Student: The target is a PepSY domain-containing protein from Mogibacterium: MTKIFKIKTLAKFIALAVSISALGSAVGCSSNHDEKAVRKAKVTVQQAEETALKESNGGTVIGYEIDVDNETVVYEITVSDTNSVKEYKIDGESGKVLKVEADNFNSDSEDKALIGAKPQVDLAKAETLVKEKYAKAIIMKLKLDVNENALVYKVTVIDGKQTIDVKMSAVDGAFLTEENEDQDD

The starting minibinder is: SRAQFEREKQIVARELIRALERYERTRSLDQFRRDGRRLKRRLDNGPARKLARQIYNFVLSQLEAQ

Here is the predicted structure of the unmutated complex.
């Protein structure tokens, strides 16, 4: 019999789980572990993008994220059309669409710029620039976003044992910030 | 950075507890899922994003089983 916890117990669980967590100690997760899971997945991110486009109404893929949870790979493909931004969760083994979530953003949100966005650096160009800079890395996240009223790509790469977070301009491809999550200064 | 991770941990706890309290009042799983998506966007490329996802998924599964 699966135990179902009361809401007050779940609140205490959240507080406890957060308090005992340390950077890089998330369950079963290291950059090397995530890289291996991604390499073993039967579905590639490109195949997941194709599946998301087939499910959409003629939108444009503006980003992806590869989620690894206990060796299970799920692709999160972000598609923008003229009305909304949708996220397609696609199973890395079967290729099936697990879930579709829409985000229409609040009316005063700068994130509305993502709807129908056509940046000068498109996703394919952004991916190329990232691969040129991080030639041996695996791209875990490459998503168009808005930062201080400008379109950027938010990028996460696994480069060896390091996880590197990058922000890159979607206007001219300039690398704006780079932060190594594993570096202790 | 460690400082950013610690700050984001507090955001995760606060926002998930708020979402859970809203669920208790409304009994709306759709609202809880919207709150989870908002938290994910807030954490974006942050160091606590994976922690947030793990905790959110467990709590969501518990609520779905109610």
């Amino acid at each position: 019999m699966t135990k179902i916890f009361k809401i007050k117990t779940l609140a205490k669980f959240i507080a406890l789980a957060v308090s005992i967590s340390a950077l890089g100690s998330a369950v079963g997760c290291s950059s090397n572990h995530d890289e291996k899971a991604v390499r073993k997945a039967k579905v590639t991110v490109q195949q997941a993008e194709e599946t998301a486009l087939k499910e959409s109404n003629g939108g444009t893929v503006i980003g992806y994220e590869i989620d690894v949870d206990n060796e299970t790979v799920v692709y999160e493909i972000t598609v923008s059309d003229t009305n909304s931004v949708k996220e397609y969760k696609i199973d890395g083994e079967s290729g099936k669409v697990l879930k579709v979530e829409a985000d229409n953003f609040n009316s005063d949100s700068e994130d509305k710029a993502l709807i129908g966005a056509k940046p000068q650096v498109d996703l394919a160009k952004a991916e190329t620039l990232v691969k040129e800079k991080y030639a041996k890395a695996i791209i875990m996240k490459l998503k168009l976003d808005v930062n201080e009223n400008a379109l950027v790509y938010k990028v996460t790469v696994i480069d060896g044992k390091q996880t590197i977070d990058v922000k890159m301009s979607a206007v001219d491809g300039a690398f704006l910030t780079e932060e190594n999550e594993d570096q202790d200064d | 950075s460690r400082a950013q991770f610690e700050r984001e941990k507090q955001i995760v706890a606060r926002e998930l507890i708020r979402a859970l309290e809203r669920y208790e009042r409304t009994r709306s799983l759709d609202q809880f899922r919207r709150d989870g998506r908002r938290l994910k966007r807030r954490l974006d490329n942050g160091p606590a994003r994976k922690l947030a996802r793990q905790i959110y998924n467990f709590v969501l599964s518990q609520l779905e089983a109610q």

Tutor: Every structure here is predicted, and every change in binding is a computational model's judgement of that structure, with nothing measured.

Student: What does L20→R do to the binder?

Tutor: It underperforms the starting design in silico. Neither version gets a reliable placement on the target, so contacts cannot explain the difference. The substitution puts a charge in place of a hydrophobic side chain in the first helix, which may be unwelcome there.

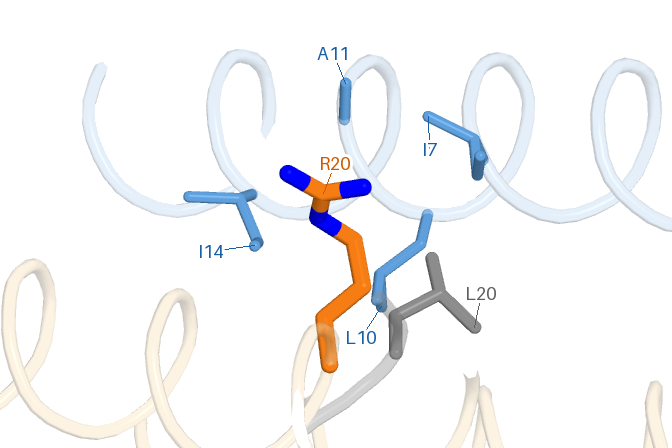
L20→R near target I7, L10, A11 and I14, with the old side chain gray, the new one orange and target residues blue. The close-ups each come from a single predicted structure, whose polar contacts are dashed; the text goes by what most predictions agree on, which may be fewer bonds.

Student: And G46→S?

Tutor: The predicted effect is positive, and this mutant becomes the incumbent. The binder now settles into a defined pose, although S46 itself makes no consistent target contact. Serine is less flexible than glycine and may steady the start of the third helix.

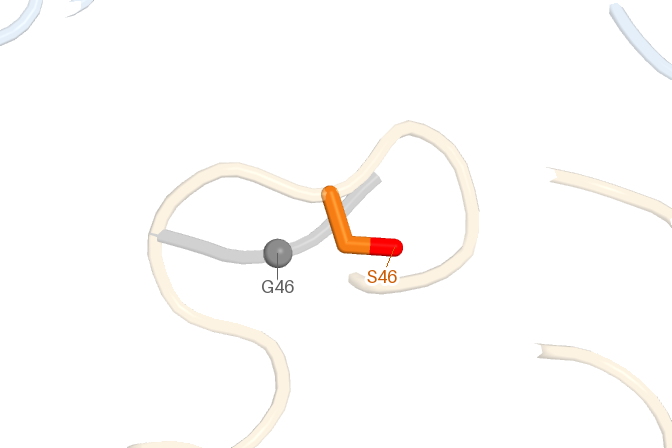
G46→S, with no target residue close enough to be drawn.

Student: What about R41→Y + R53→Y + Q62→T?

Tutor: By the model, that mutant is much less likely to bind. In the incumbent, R41 in the second helix forms a salt bridge with target D111. In the third helix, R53 pairs with target D67 and E76, and Q62 rests against target L10. The mutant's pose is uncertain. Tyrosine cannot replace those charge pairs, a plausible cause, but the substitutions are not tested separately.

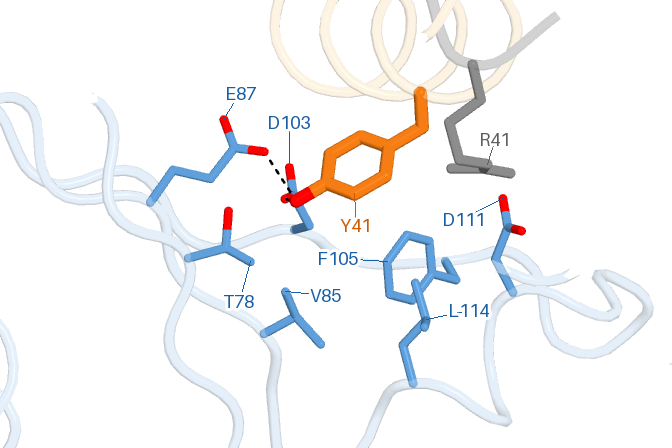
R41→Y among target residues including E87, D103, F105 and D111.

Student: How does R49→F fare?

Tutor: It underperforms in silico. Binder R49, in the third helix, has no persistent target contact to lose, yet with phenylalanine the placement becomes unreliable. The contacts leave this unexplained, though an aromatic ring may suit the charged surroundings poorly.

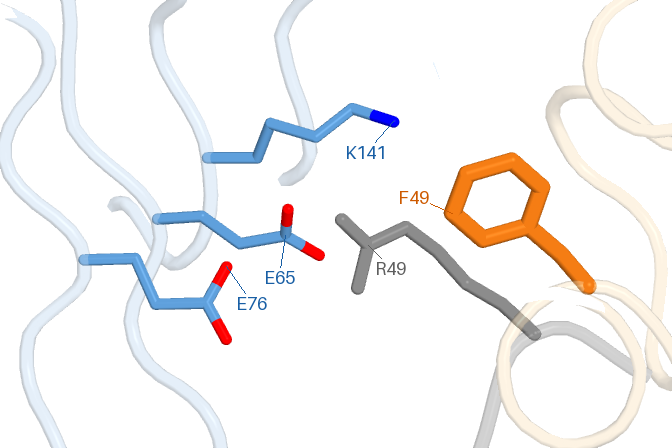
R49→F near target E65, E76 and K141.

Student: What happens with R2→E + R37→L + Q66→I?

Tutor: The predicted effect is strongly negative, and the model no longer settles on a pose. Binder R37, in the second helix, gives up a salt bridge with target D103, whereas R2 only grazes target L23 and the terminal Q66 has no regular partner. That makes R37→L the natural suspect, without isolating it.

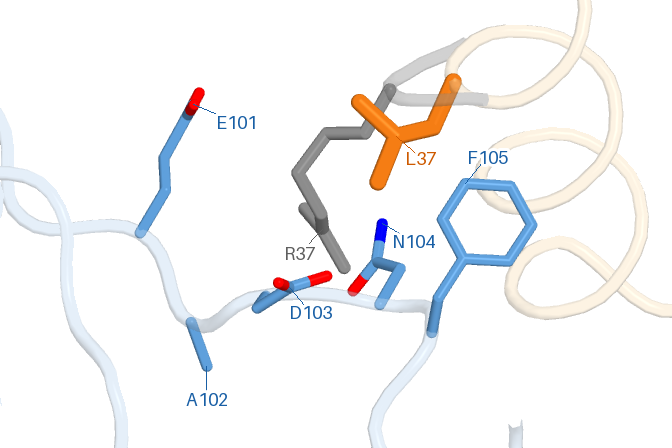
R37→L beside the target stretch from E101 to F105.

Student: And K50→E + F58→V + Q66→I?

Tutor: This mutant falls far short of the incumbent in silico. In the binder's third helix, K50 pairs with target D34 and F58 lies against target F13. Glutamate could repel that aspartate, and valine offers less hydrophobic surface. Either change, or Q66→I, might contribute to the loss of a dependable pose.

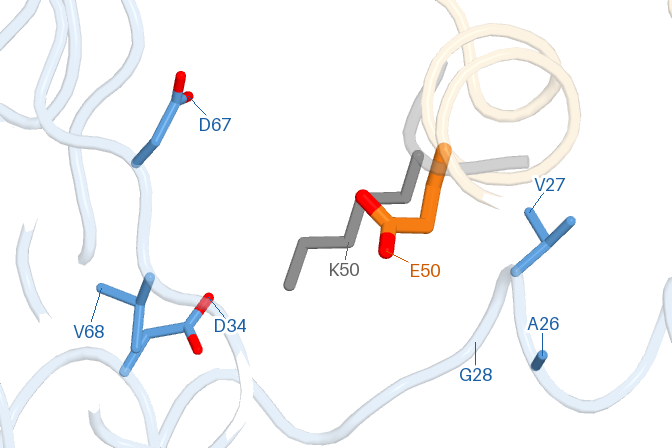
K50→E near target residues including V27, D34 and D67.

Student: What does D44→N do?

Tutor: It makes binding far less likely, by the model. Binder D44, in the loop before the third helix, forms salt bridges with target K141 and K154, despite lying near the like-charged target D145. Asparagine keeps the shape but drops the charge, and the pose becomes uncertain. Attraction to the lysines apparently outweighs the repulsion.

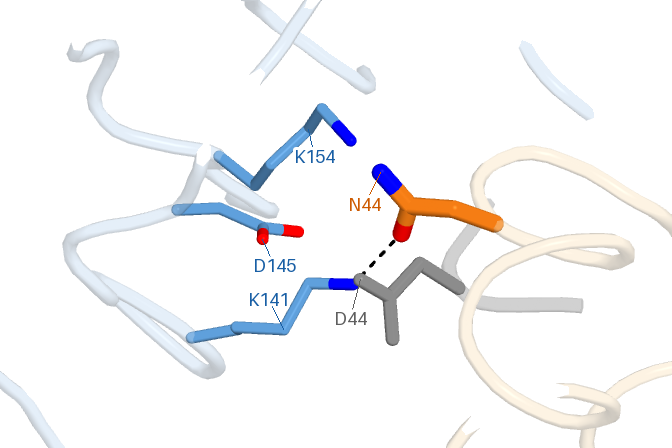
D44→N with target K141, D145 and K154.

Student: How about K50→Y?

Tutor: The predicted effect is negative. The tyrosine leans on target V27 but cannot keep the salt bridge with target D34. Elsewhere, binder L51 gains contact with target V18, while binder R53 stops resting against target D67 and binder E64 loses target K99. The added hydrophobic contact seems not to repay the lost charge pairs.

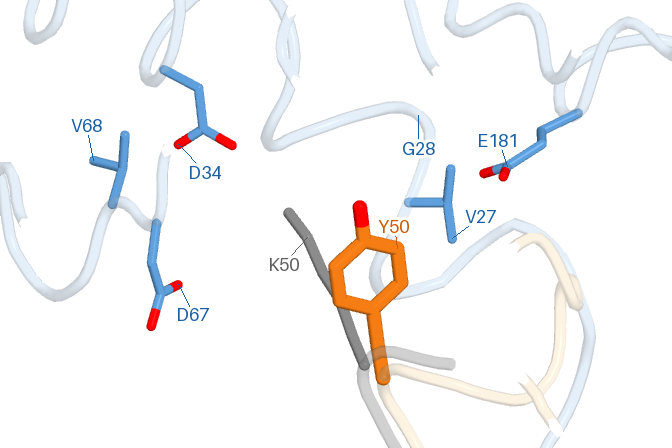
K50→Y near target residues including V27, G28 and D34.

Student: And R49→K?

Tutor: That mutant is less likely to bind, by the model. Unlike the arginine, K49 forms a salt bridge with target E65, but it also sits near the positive target K141. Meanwhile binder D44 loses its pairing with target K154, and binder E64 with target K99. A local gain may be outweighed by losses elsewhere.

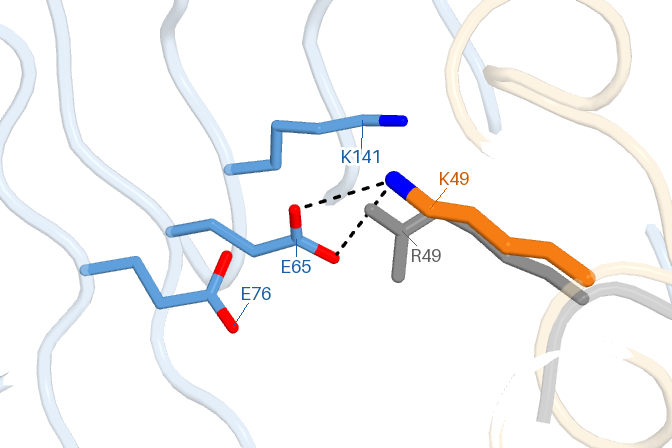
R49→K with target E65, E76 and K141.

Student: What comes of I17→V + K50→R + Q54→R?

Tutor: It outperforms the incumbent in silico and takes its place. Binder V17 keeps the first helix's contact with target I14, and R50 keeps the salt bridge with target D34. The visible change is at 54, in the third helix: glutamine only brushes target D69, whereas arginine pairs with target D67 and D69 and hydrogen-bonds to the backbone of target V68. That probably drives the gain, though the substitutions come together. Binder P47 also picks up target L23, while binder V12 loses target V18.

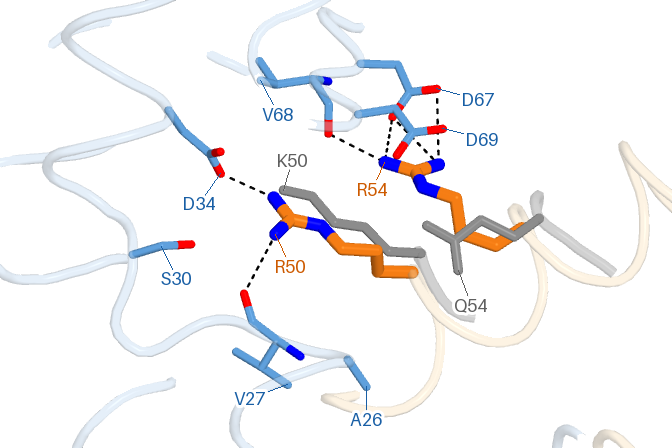
K50→R + Q54→R near target residues including D34, D67, V68 and D69.

Student: What about F5→Y + R50→W + F58→K?

Tutor: Its predicted effect is heavily negative. In the first helix, binder F5 lies against target S21, A22, L23 and A26; tyrosine keeps L23 and hydrogen-bonds to S21. W50 gives up target D34 and merely skims target D67. K58 still meets target F13 but loses the target's own F5. A new salt bridge from binder K40 to target E65 seems too little compensation, and no single substitution can be blamed.

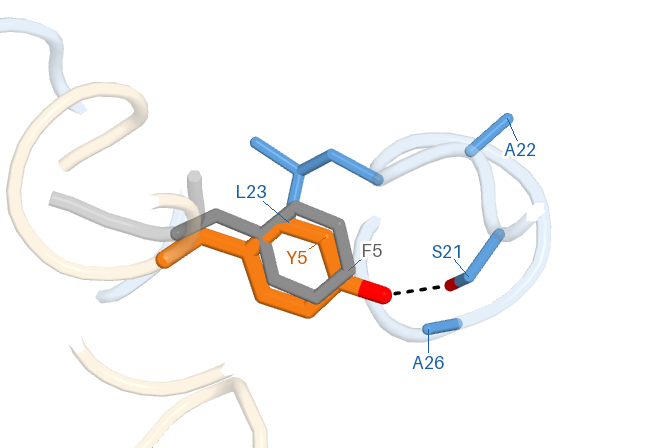
F5→Y with target S21, A22, L23 and A26.

Student: And L60→A?

Tutor: Binding becomes much less likely, by the model, and the pose is no longer trustworthy. Binder L60, in the third helix, makes only glancing contact with target K99 and E101, which hardly explains so large a drop. The leucine may instead help hold the binder's helices together.

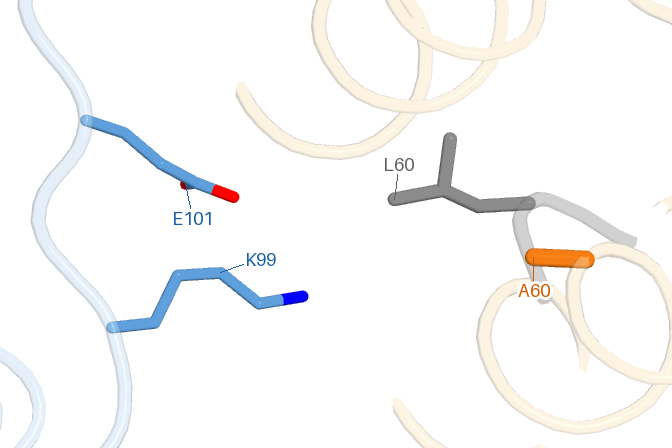
L60→A near target K99 and E101.

Student: How does R33→A + R54→Q + L63→M fare?

Tutor: It underperforms by a wide margin in silico, with no settled placement. The substitutions remove the salt bridge from binder R33 to target E101 and undo the arginine that engages target D67 and D69. Binder L63 only lightly meets target I7 and L10. Lost charge pairing is the likeliest explanation, though each substitution's share is unknown.

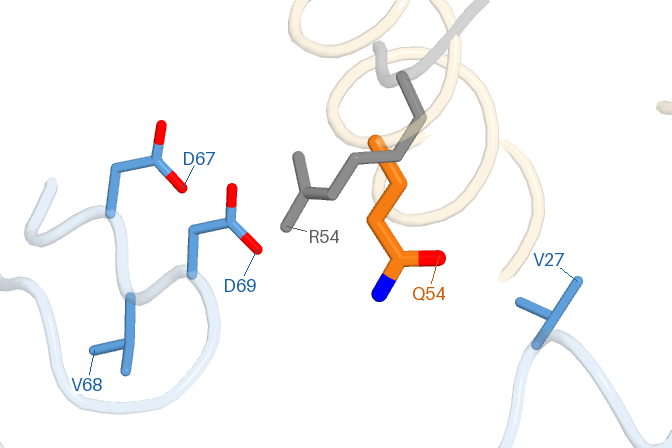
R54→Q with target V27, D67, V68 and D69.

Student: What does R54→Y do?

Tutor: The predicted effect is negative. Tyrosine still lies against target D69 and hydrogen-bonds to it, but the salt bridges and the bond to the target V68 backbone disappear. Binder R41 and R53 also lose target D145 and E65, respectively. This acidic patch appears to prefer a positive charge to a neutral hydrogen-bond donor.

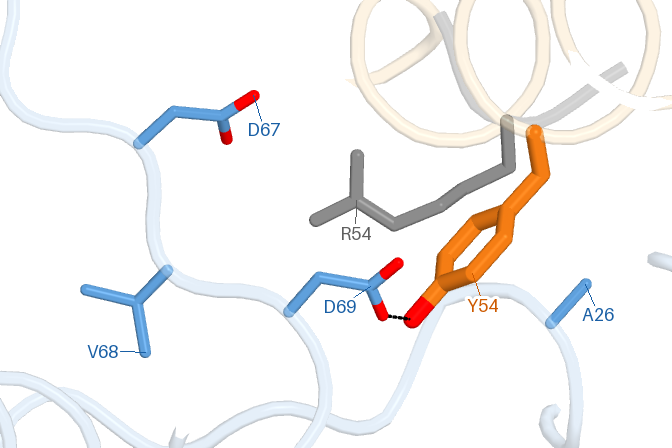
R54→Y with target A26, D67, V68 and D69.

Student: And P47→R?

Tutor: This mutant is far more likely to bind, by the model, and becomes the incumbent. The proline, early in the third helix, rests on target L23; arginine instead forms salt bridges with E181 and D182 in the target's acidic tail. Binder S1 gains hydrogen bonds with target E179 and N180, while binder F5 leaves target S21, A22 and L23. The interface rearranges, so the benefit probably extends beyond the arginine's own contacts.

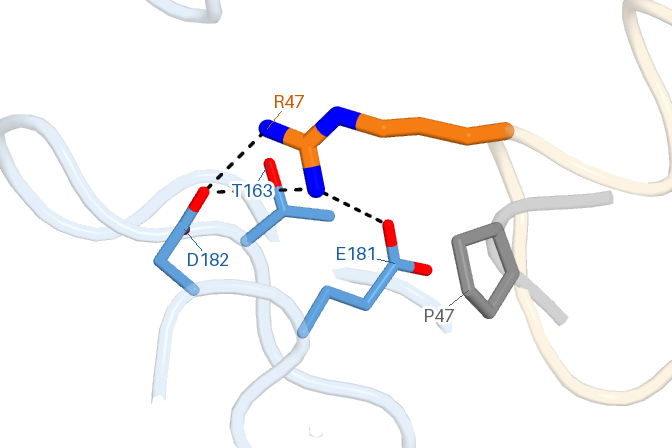
P47→R near target T163, E181 and D182, with the old binder laid onto the new pose.

Student: What about R2→H?

Tutor: The predicted effect is essentially neutral, so the incumbent stays. Near the binder's N-terminus, both residues make a backbone hydrogen bond with target Q183 and lie against target D184. Histidine exchanges the D184 salt bridge for a hydrogen bond and adds a backbone-mediated bond to target D185. The charge here seems dispensable when such bonds remain.

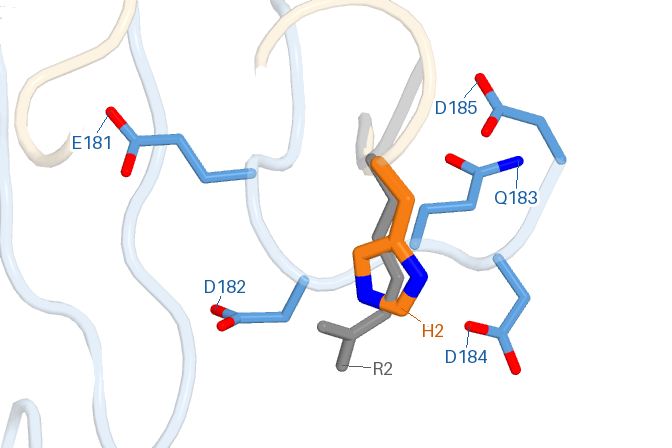
R2→H beside the target stretch from E181 to D185.

Student: How about V12→I + N45→D + R53→V?

Tutor: That combination underperforms in silico. Binder position 12 just grazes target V18 either way. In the loop, D45 keeps asparagine's contact with target E181 but brings a negative charge close to it and to target D165. V53 loses the arginine's salt bridges with target E65, D67 and E76. Both added repulsion and lost attraction could contribute.

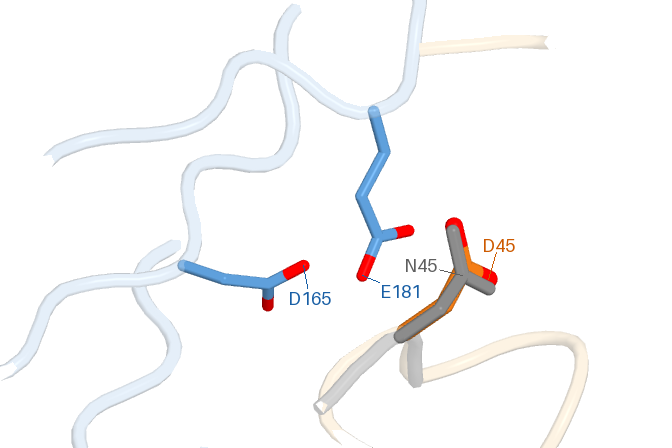
N45→D with target D165 and E181.

Student: And R49→K on this incumbent?

Tutor: Here the predicted effect is sharply negative. Binder R49 now nestles against target E65 and K141, pairs with E65 and hydrogen-bonds to target T156. Lysine keeps the salt bridge and the nearby like charge, but loses the close fit and the hydrogen bond. Binder K40 also loses target E87, while the N-terminus gains some hydrogen bonds. Lysine trails arginine in both backgrounds, suggesting that the broad guanidinium group matters beyond its charge.

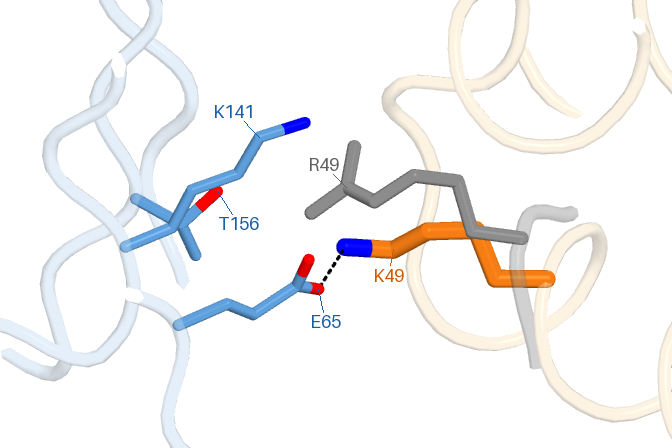
R49→K with target E65, K141 and T156.

Student: Which design comes out best overall?

Tutor: The one carrying I17→V + G46→S + P47→R + K50→R + Q54→R. It is much more likely to bind than the start, by the model, and its interface is predicted with confidence: SRAQFEREKQIVARELVRALERYERTRSLDQFRRDGRRLKRRLDNSRARRLARRIYNFVLSQLEAQ

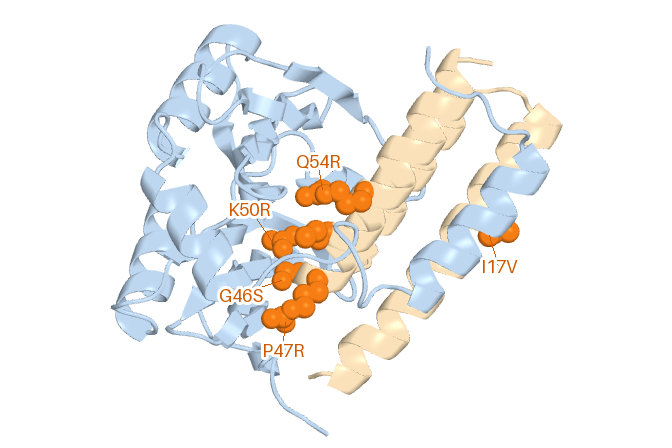
The whole final complex, with the target pale blue, the binder pale orange and the side chains that differ from the start as orange spheres.

Student: So what does this target want from a binder?

Tutor: The predictions favor positive side chains facing its acidic surface. The clearest cases are binder R47 against target E181 and D182, R49 against target E65 and T156, and R54 against target D67 and D69. Binder position 50 suits lysine or arginine for target D34. Binder R37, R41 and R53 add further salt bridges, though they are only changed in combinations. At binder position 44 the predictions favor aspartate, which faces target lysines, K167 in the final pose. Serine is preferred to glycine at 46, where it ends up hydrogen-bonding to target E181.

The target's hydrophobic N-terminal region, including I7, L10, F13, I14 and V18, is met by nonpolar binder residues such as L16, V17, L20, L51, I55 and F58. The binder's own N-terminus hydrogen-bonds to the target's tail and tolerates histidine at position 2.

The predictions disfavor aromatic replacements at binder positions 49, 50 and 54, lysine at 49, neutralizing D44, charging L20 and shortening L60. More tentatively, they argue against placing acidic side chains beside the target's own carboxylates.